The starting design was an 87-residue helical minibinder that lay with its second and third helices against a PE family protein from Nocardia.

Target sequence: MGIPQIDFGNAEIKALNEAVANGSFSITAEAAHEAKHQYDVMLTEIARVRQQVNRATHVTGFGGFQSAQELQAGFANKATDGVAVVDQLSDAVRQVQIAYLRAGKQFEEADQVNADRLRRLANTTQDNGDAS

Starting binder: DDDDDDDEEFEEYEEEFEDIDDEIEEEFSDDNPALKLLVAPLLAIFNALVQKAEEEGDEELEELAAIAYKIIVKQVKALVKFAKKKN

Modelled complex:
């Protein structure tokens, strides 16, 4: 667990959330729903990238040589770091999506996205092989 | 001629990024705090990813940055057009 957390705009997201909470920033409900849709498209594309990076963590087919197995482990470790970066990126995009929904006063929908976001974070940890 | 595609992608995304920033400022006579609030987190996400890729010299992080850049640019362009056309 040596991968440092990447700051994907935490201060900027906080500033947006504070401006929404203070009433300094708002958008129409229609704009909020359009933004949510665009970010859902973005998250879908990021998920496709995640699949490509995740395939590299499961590289097999190097021969039976010891050095080939060590090279394969090195590639898998580097791809695992890439999956962690992509997951942190997806989480930051969801945080922005939630902020836009709140700015459009779509609070129930924002809460649903946030619950899904937290559920995904928990499932990612458990999907790493903790079945019971 | 044959080797230009990869280099063109890097140069294109830098130029599009600068063009979008310039167009936002030209289209609004004053600094629009709503537009700044919308765009700032996206720019911070991209800059953090690029900076991490440069610090580590990691080709896979560079590929992720290029893909994220294209996605973020598309979303920023859509948000700018939507905000300009409707409030």
């Amino acid at each position: 667990m040596g991968i440092p957390q990447i700051d994907f705009g935490n201060a900027e997201i906080k500033a947006l959330n504070e401006a929404v909470a203070n009433g300094s920033f708002s958008i129409t409900a229609e704009a909020a729903h359009e933004a949510k849709h665009q970010y859902d498209v973005m998250l879908t594309e990021i998920a496709r990238v995640r699949q490509q990076v995740n395939r590299a963590t499961h590289v097999t087919g190097f021969g039976g040589f010891q050095s080939a197995q060590e090279l394969q482990a090195g590639f898998a470790n580097k791809a695992t770091d890439g999956v962690a970066v992509v997951d942190q990126l997806s989480d930051a995009v969801r945080q922005v999506q939630i902020a836009y929904l709140r700015a459009g006063k779509q609070f129930e929908e924002a809460d649903q996205v946030n619950a899904d976001r937290l559920r995904r974070l928990a499932n990612t940890t458990q999907d790493n092989g903790d079945a019971s | 001629d044959d080797d230009d595609d990869d280099d063109e992608e890097f140069e294109e995304y830098e130029e599009e990024f600068e063009d979008i920033d310039d167009e936002i400022e030209e289209e609004f006579s004053d600094d629009n705090p709503a537009l700044k609030l919308l765009v700032a987190p996206l720019l911070a996400i991209f800059n953090a990813l690029v900076q991490k890729a440069e610090e580590e010299g990691d080709e896979e992080l560079e590929e992720l940055a290029a893909i994220a850049y294209k996605i973020i640019v598309k979303q920023v362009k859509a948000l700018v057009k939507f905000a300009k056309k409707k409030n």

Binder helix 2 ran past the target's F8, E12, L16 and F25, while helix 3 followed the target helix bearing A31, Q38, M42 and V49. Both reached target Y100. All structures and outcomes here were computed, not measured.

## Variant 1

The binder substitutions were L to I at position 38, A to Y at 40 and L to P at 49. Predicted affinity sank below that of the start, which remained the running best.

No reliable placement emerged. The original residues had touched target F25 and Y100, E12, and F8, respectively. Proline may have disrupted helix 2, or tyrosine crowded E12.

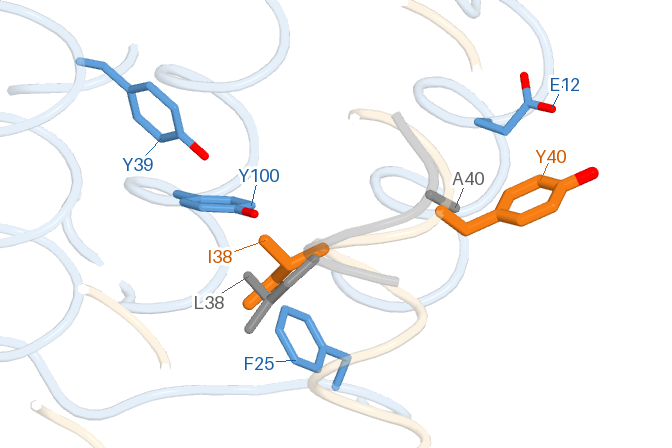
L to I at 38 and A to Y at 40 are overlaid on the earlier pose, with old side chains gray, new ones orange and target E12, F25 and Y100 blue. In every panel, a dashed line is a polar contact in that particular model; the discussion ignores those that don't recur across predictions.

## Variant 2

With K to Q at position 52, A to M at 68 and A to W at 78, modelled binding appeared greatly enhanced. This became the running best.

Neither alanine had made steady contact. Now methionine reached target I46 and L89, and tryptophan lay against E34, A35 and Q38, while position 52 stayed on I6. The binder shifted, bringing its I45 onto target L89 and its K74 into a salt bridge with target E45. Burying more surface with larger hydrophobic side chains probably helped, though no substitution was tested alone.

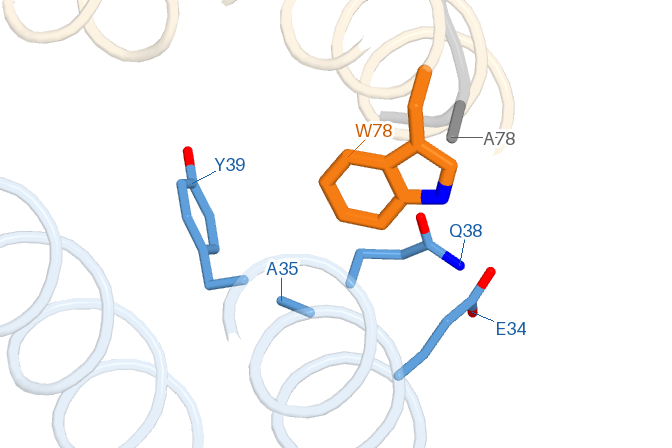
A to W at 78 is shown with target E34, A35, Q38 and Y39.

## Variant 3

I'd call L to I at position 79 with K to Q at 86 a winner for predicted binding. Both were carried into the new running best.

Position 79 eased away from target Y100, and 86 moved from target A31 to I27. Binder W78 gained Y100 and binder F82 gained I27, so the benefit may have come from better seating of these aromatic neighbours.

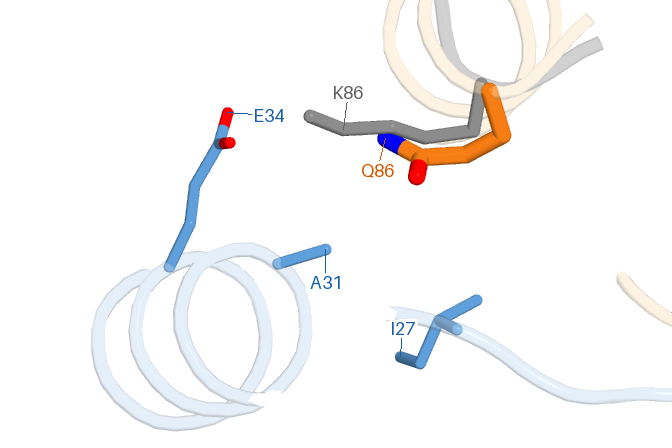
K to Q at 86 is shown with target I27, A31 and E34.

## Variant 4

With F to L at position 17, E to L at 56 and Q to A at 75, predicted affinity fell far below the running best.

Position 17 stayed off the interface, and leucine 56 found target D81. Alanine 75 touched target Q38 but gave up the glutamine's Y39 and M42, a plausible cost. The binder also shifted. Its A34, L38 backbone and P41 recovered their starting contacts with target F25, Y100 and I13, while it lost I45's contact with target L89, L64's with V86, and the K74 salt bridge.

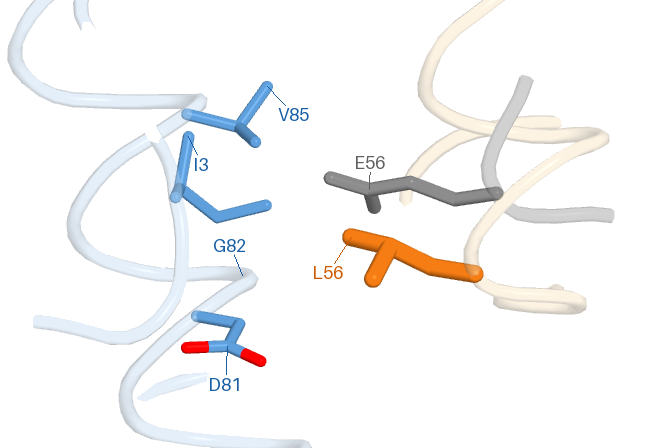
E to L at 56 is shown near target D81 and V85, with the old binder overlaid on the new pose.

## Variant 5

In the presence of A to S at position 40, A to G at 44 and E to L at 56, computed binding appeared sharply diminished.

Serine kept the contact with target E12, whereas glycine lost it and only grazed D7, F8 and G9. Leucine again met target D81, and the binder shifted much as in variant 4. Glycine may have loosened helix 2, though the shared leucine was also a suspect.

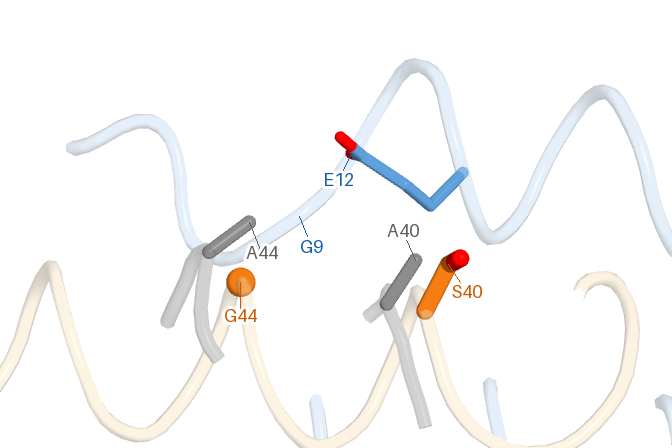
A to G at 44 and A to S at 40 are shown with target G9 and E12.

## Variant 6

I'd call Q to Y at position 52, E to Q at 60 and I to Y at 71 a heavy loss for predicted binding.

Tyrosine 52 added target V85, and glutamine 60 reached target Q52 and V53. Tyrosine 71 traded target M42 for V41, and the shifted binder lost its K74 salt bridge. The ring may have been too bulky for the isoleucine's place.

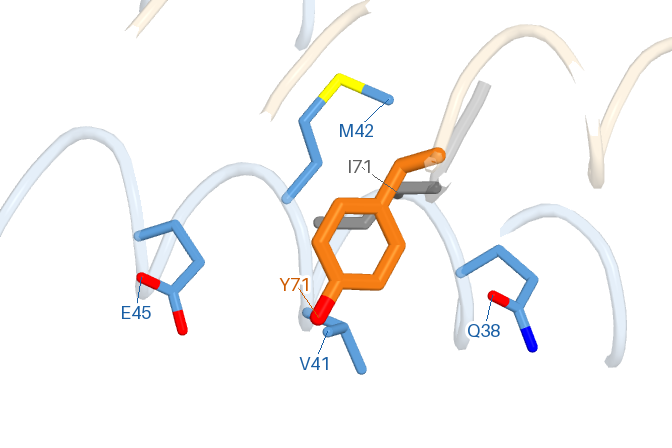
I to Y at 71 is shown near target V41, M42 and E45, with the old binder overlaid on the new pose.

## Variant 7

With K to R at position 36 and D to L at 58, expected affinity dropped below the running best.

Position 36 made no lasting contact either way. Leucine leaned on target K78, which aspartate had only brushed, but removed a negative charge near that lysine. The shift seen in variant 4 recurred and may have outweighed the new contact.

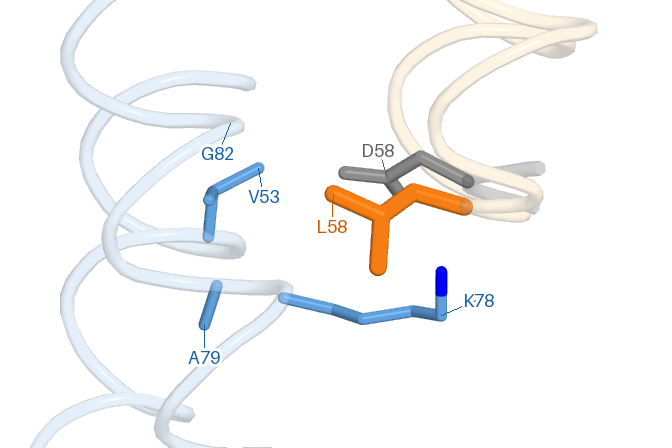
D to L at 58 is shown near target K78 and A79, with the old binder overlaid on the new pose.

## Variant 8

Given I to M at position 45, A to W at 48 and I to Y at 79, modelled binding appeared much weaker.

The binder could not be placed with confidence. Its I45 had nestled among target F8, L89 and A92, with A48 also against F8. I suspect tryptophan lacked room there, but no contacts could confirm it.

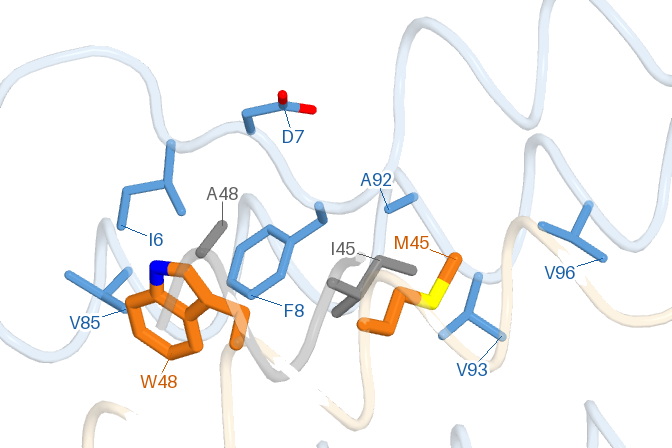
I to M at 45 and A to W at 48 are shown with target I6, F8 and A92.

## Variant 9

I'd call E to D at position 60, L to V at 61 and L to D at 64 a major setback for predicted binding.

Position 60 still skimmed target F75. The shorter valine lost target V85, and aspartate 64 left V86 for V53. Both leucines had covered hydrophobic surface, where a carboxylate was probably costly to bury.

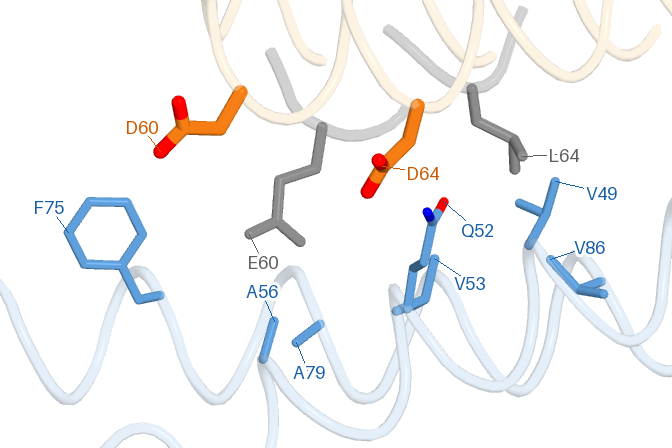
L to D at 64 and E to D at 60 are shown with target V53, F75 and V86.

## Variant 10

With E to P at position 60 and F to M at 82, predicted affinity sank far below the running best.

Phenylalanine had bridged target I27, A31 and Y100, whereas methionine merely brushed T28 and A31. Proline made only glancing contacts and may have distorted helix 3. In the shifted pose, binder M68 also lost target I46.

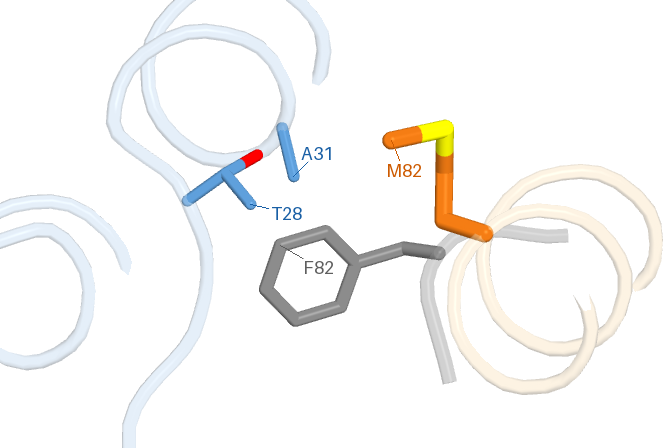
F to M at 82 is shown near target T28 and A31, with the old binder overlaid on the new pose.

## Variant 11

In the presence of F to D at position 28 and F to M at 82, computed binding appeared greatly diminished.

Methionine kept only target A31. Binder W78 lost target Y100, and the salt bridges from binder K74 and K85 to target E45 and E34 disappeared. This again pointed to the ring at 82, although position 28, off the interface, might have affected the fold.

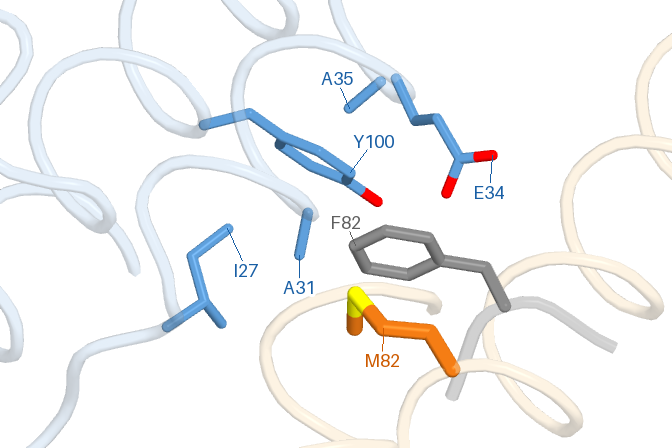
F to M at 82 is shown with target I27, A31 and Y100.

## Variant 12

I'd call P to S at position 41, L to I at 42 and I to M at 45 a large loss for predicted binding.

There was no dependable pose to explain it. Proline had rested on target E12, and leucine had lightly touched Y39 and M42. Methionine 45, shared with variant 8, may have fitted beside target F8 less well than the branched isoleucine.

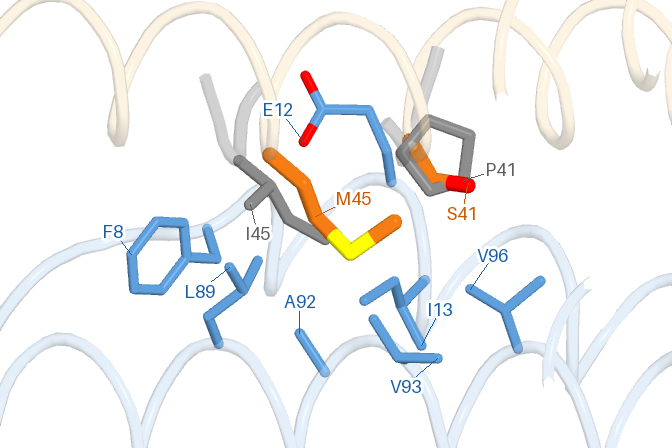
I to M at 45 and P to S at 41 are shown with target F8, E12 and L89.

## Variant 13

With Q to P at position 75 and W to F at 78, expected affinity fell far below the running best.

The smaller ring held target Q38 but lost E34, A35 and Y100. Proline kept target M42, lost Y39 and probably strained helix 3. Binder F82 also came away from target I27 and Y100, suggesting that the whole aromatic patch had loosened.

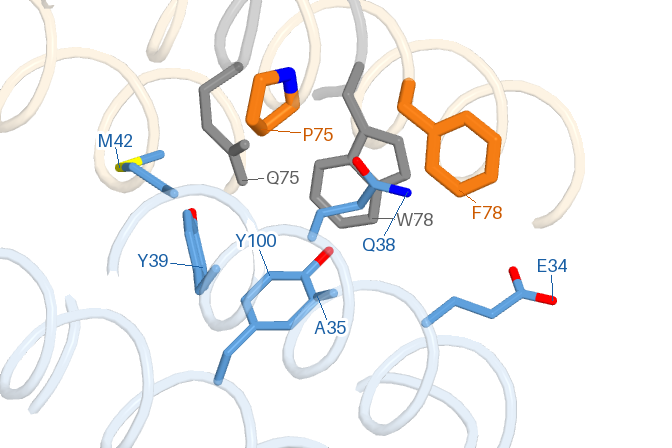
W to F at 78 and Q to P at 75 are shown with target E34, Q38, M42 and Y100.

## Variant 14

Given I to R at position 45, I to W at 71 and Q to L at 75, modelled binding appeared severely reduced.

No convincing arrangement was found. Arginine would have brought charge among target F8, L89 and A92, and tryptophan might have crowded M42, but both explanations were conjecture.

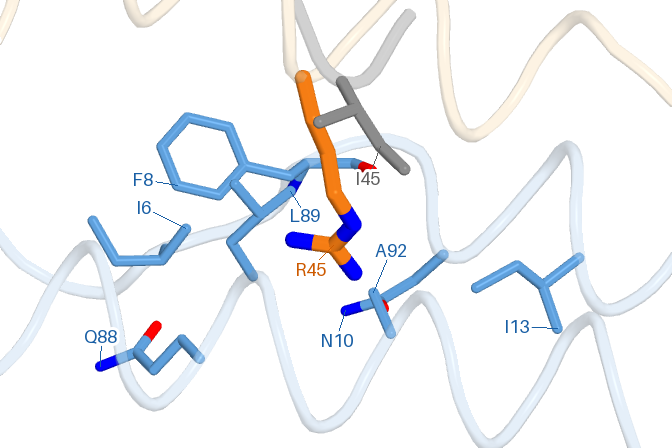
I to R at 45 is shown with target F8, L89 and A92.

## Variant 15

I'd call L to E at position 38 with F to I at 82 a loser for predicted binding.

Glutamate stayed against target F25 and Y100 and added a hydrogen bond to the latter. Isoleucine only grazed target E34, abandoning the phenylalanine's contacts. The hydrogen bond apparently could not repay that loss, or the cost of placing charge beside aromatic rings.

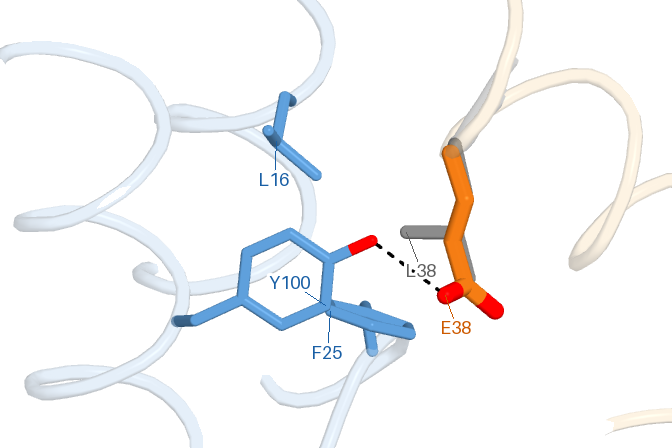
L to E at 38 is shown with target L16, F25 and Y100.

## Variant 16

With I to L at position 71 and Q to A at 75, predicted affinity dropped far below the running best.

Leucine retained target M42 and E45 and added V41, but alanine scarcely reached Q38 and M42. The binder shifted, and its I45 and M68 both lost target L89. As in variant 4, shortening the glutamine was a plausible cause, though it was not isolated.

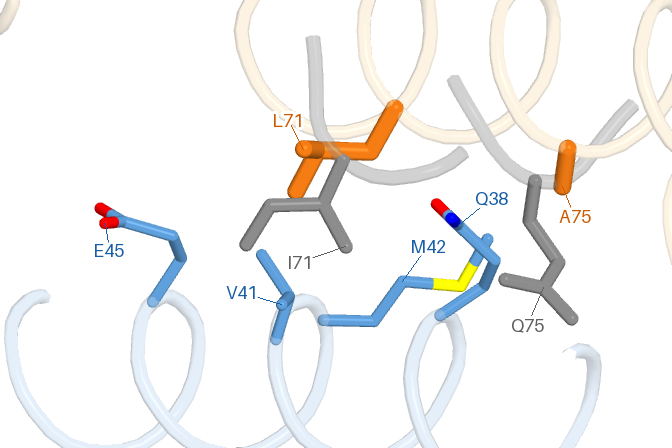
I to L at 71 and Q to A at 75 are shown near target Q38, M42 and E45, with the old binder overlaid on the new pose.

## What the target wants

The best design was variant 3, predicted to bind far better than the start. It carried K to Q at position 52, A to M at 68, A to W at 78, L to I at 79 and K to Q at 86.

Final binder: DDDDDDDEEFEEYEEEFEDIDDEIEEEFSDDNPALKLLVAPLLAIFNALVQQAEEEGDEELEELAAIMYKIIVKQVKWIVKFAKKQN

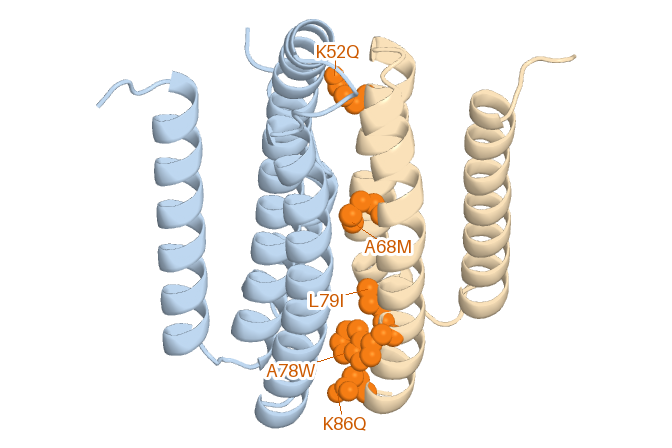
The final complex is shown with the target pale blue, the binder pale orange and side chains that differ from the start as orange spheres.

Although substitutions always came in groups, the predictions favor a hydrophobic strip along binder helix 3: leucines at 61 and 64 on target V85 and V86, methionine at 68 reaching I46 and L89, and isoleucine at 71 on M42. They favor large aromatics near target Y100, with tryptophan at 78 and phenylalanine at 82. Alongside these, glutamine at 75 covers target Y39 and M42, and lysines at 74 and 85 pair with target E45 and E34.

On binder helix 2, they favor leucine at 38 against target F25 and Y100, isoleucine at 45 among F8, L89 and A92, and small alanines at 40, 44 and 48 facing E12 and F8. They argue against new prolines or glycines within the helices, charge on the hydrophobic face, extra bulk at 48 or 71, and smaller side chains at 75, 78 or 82.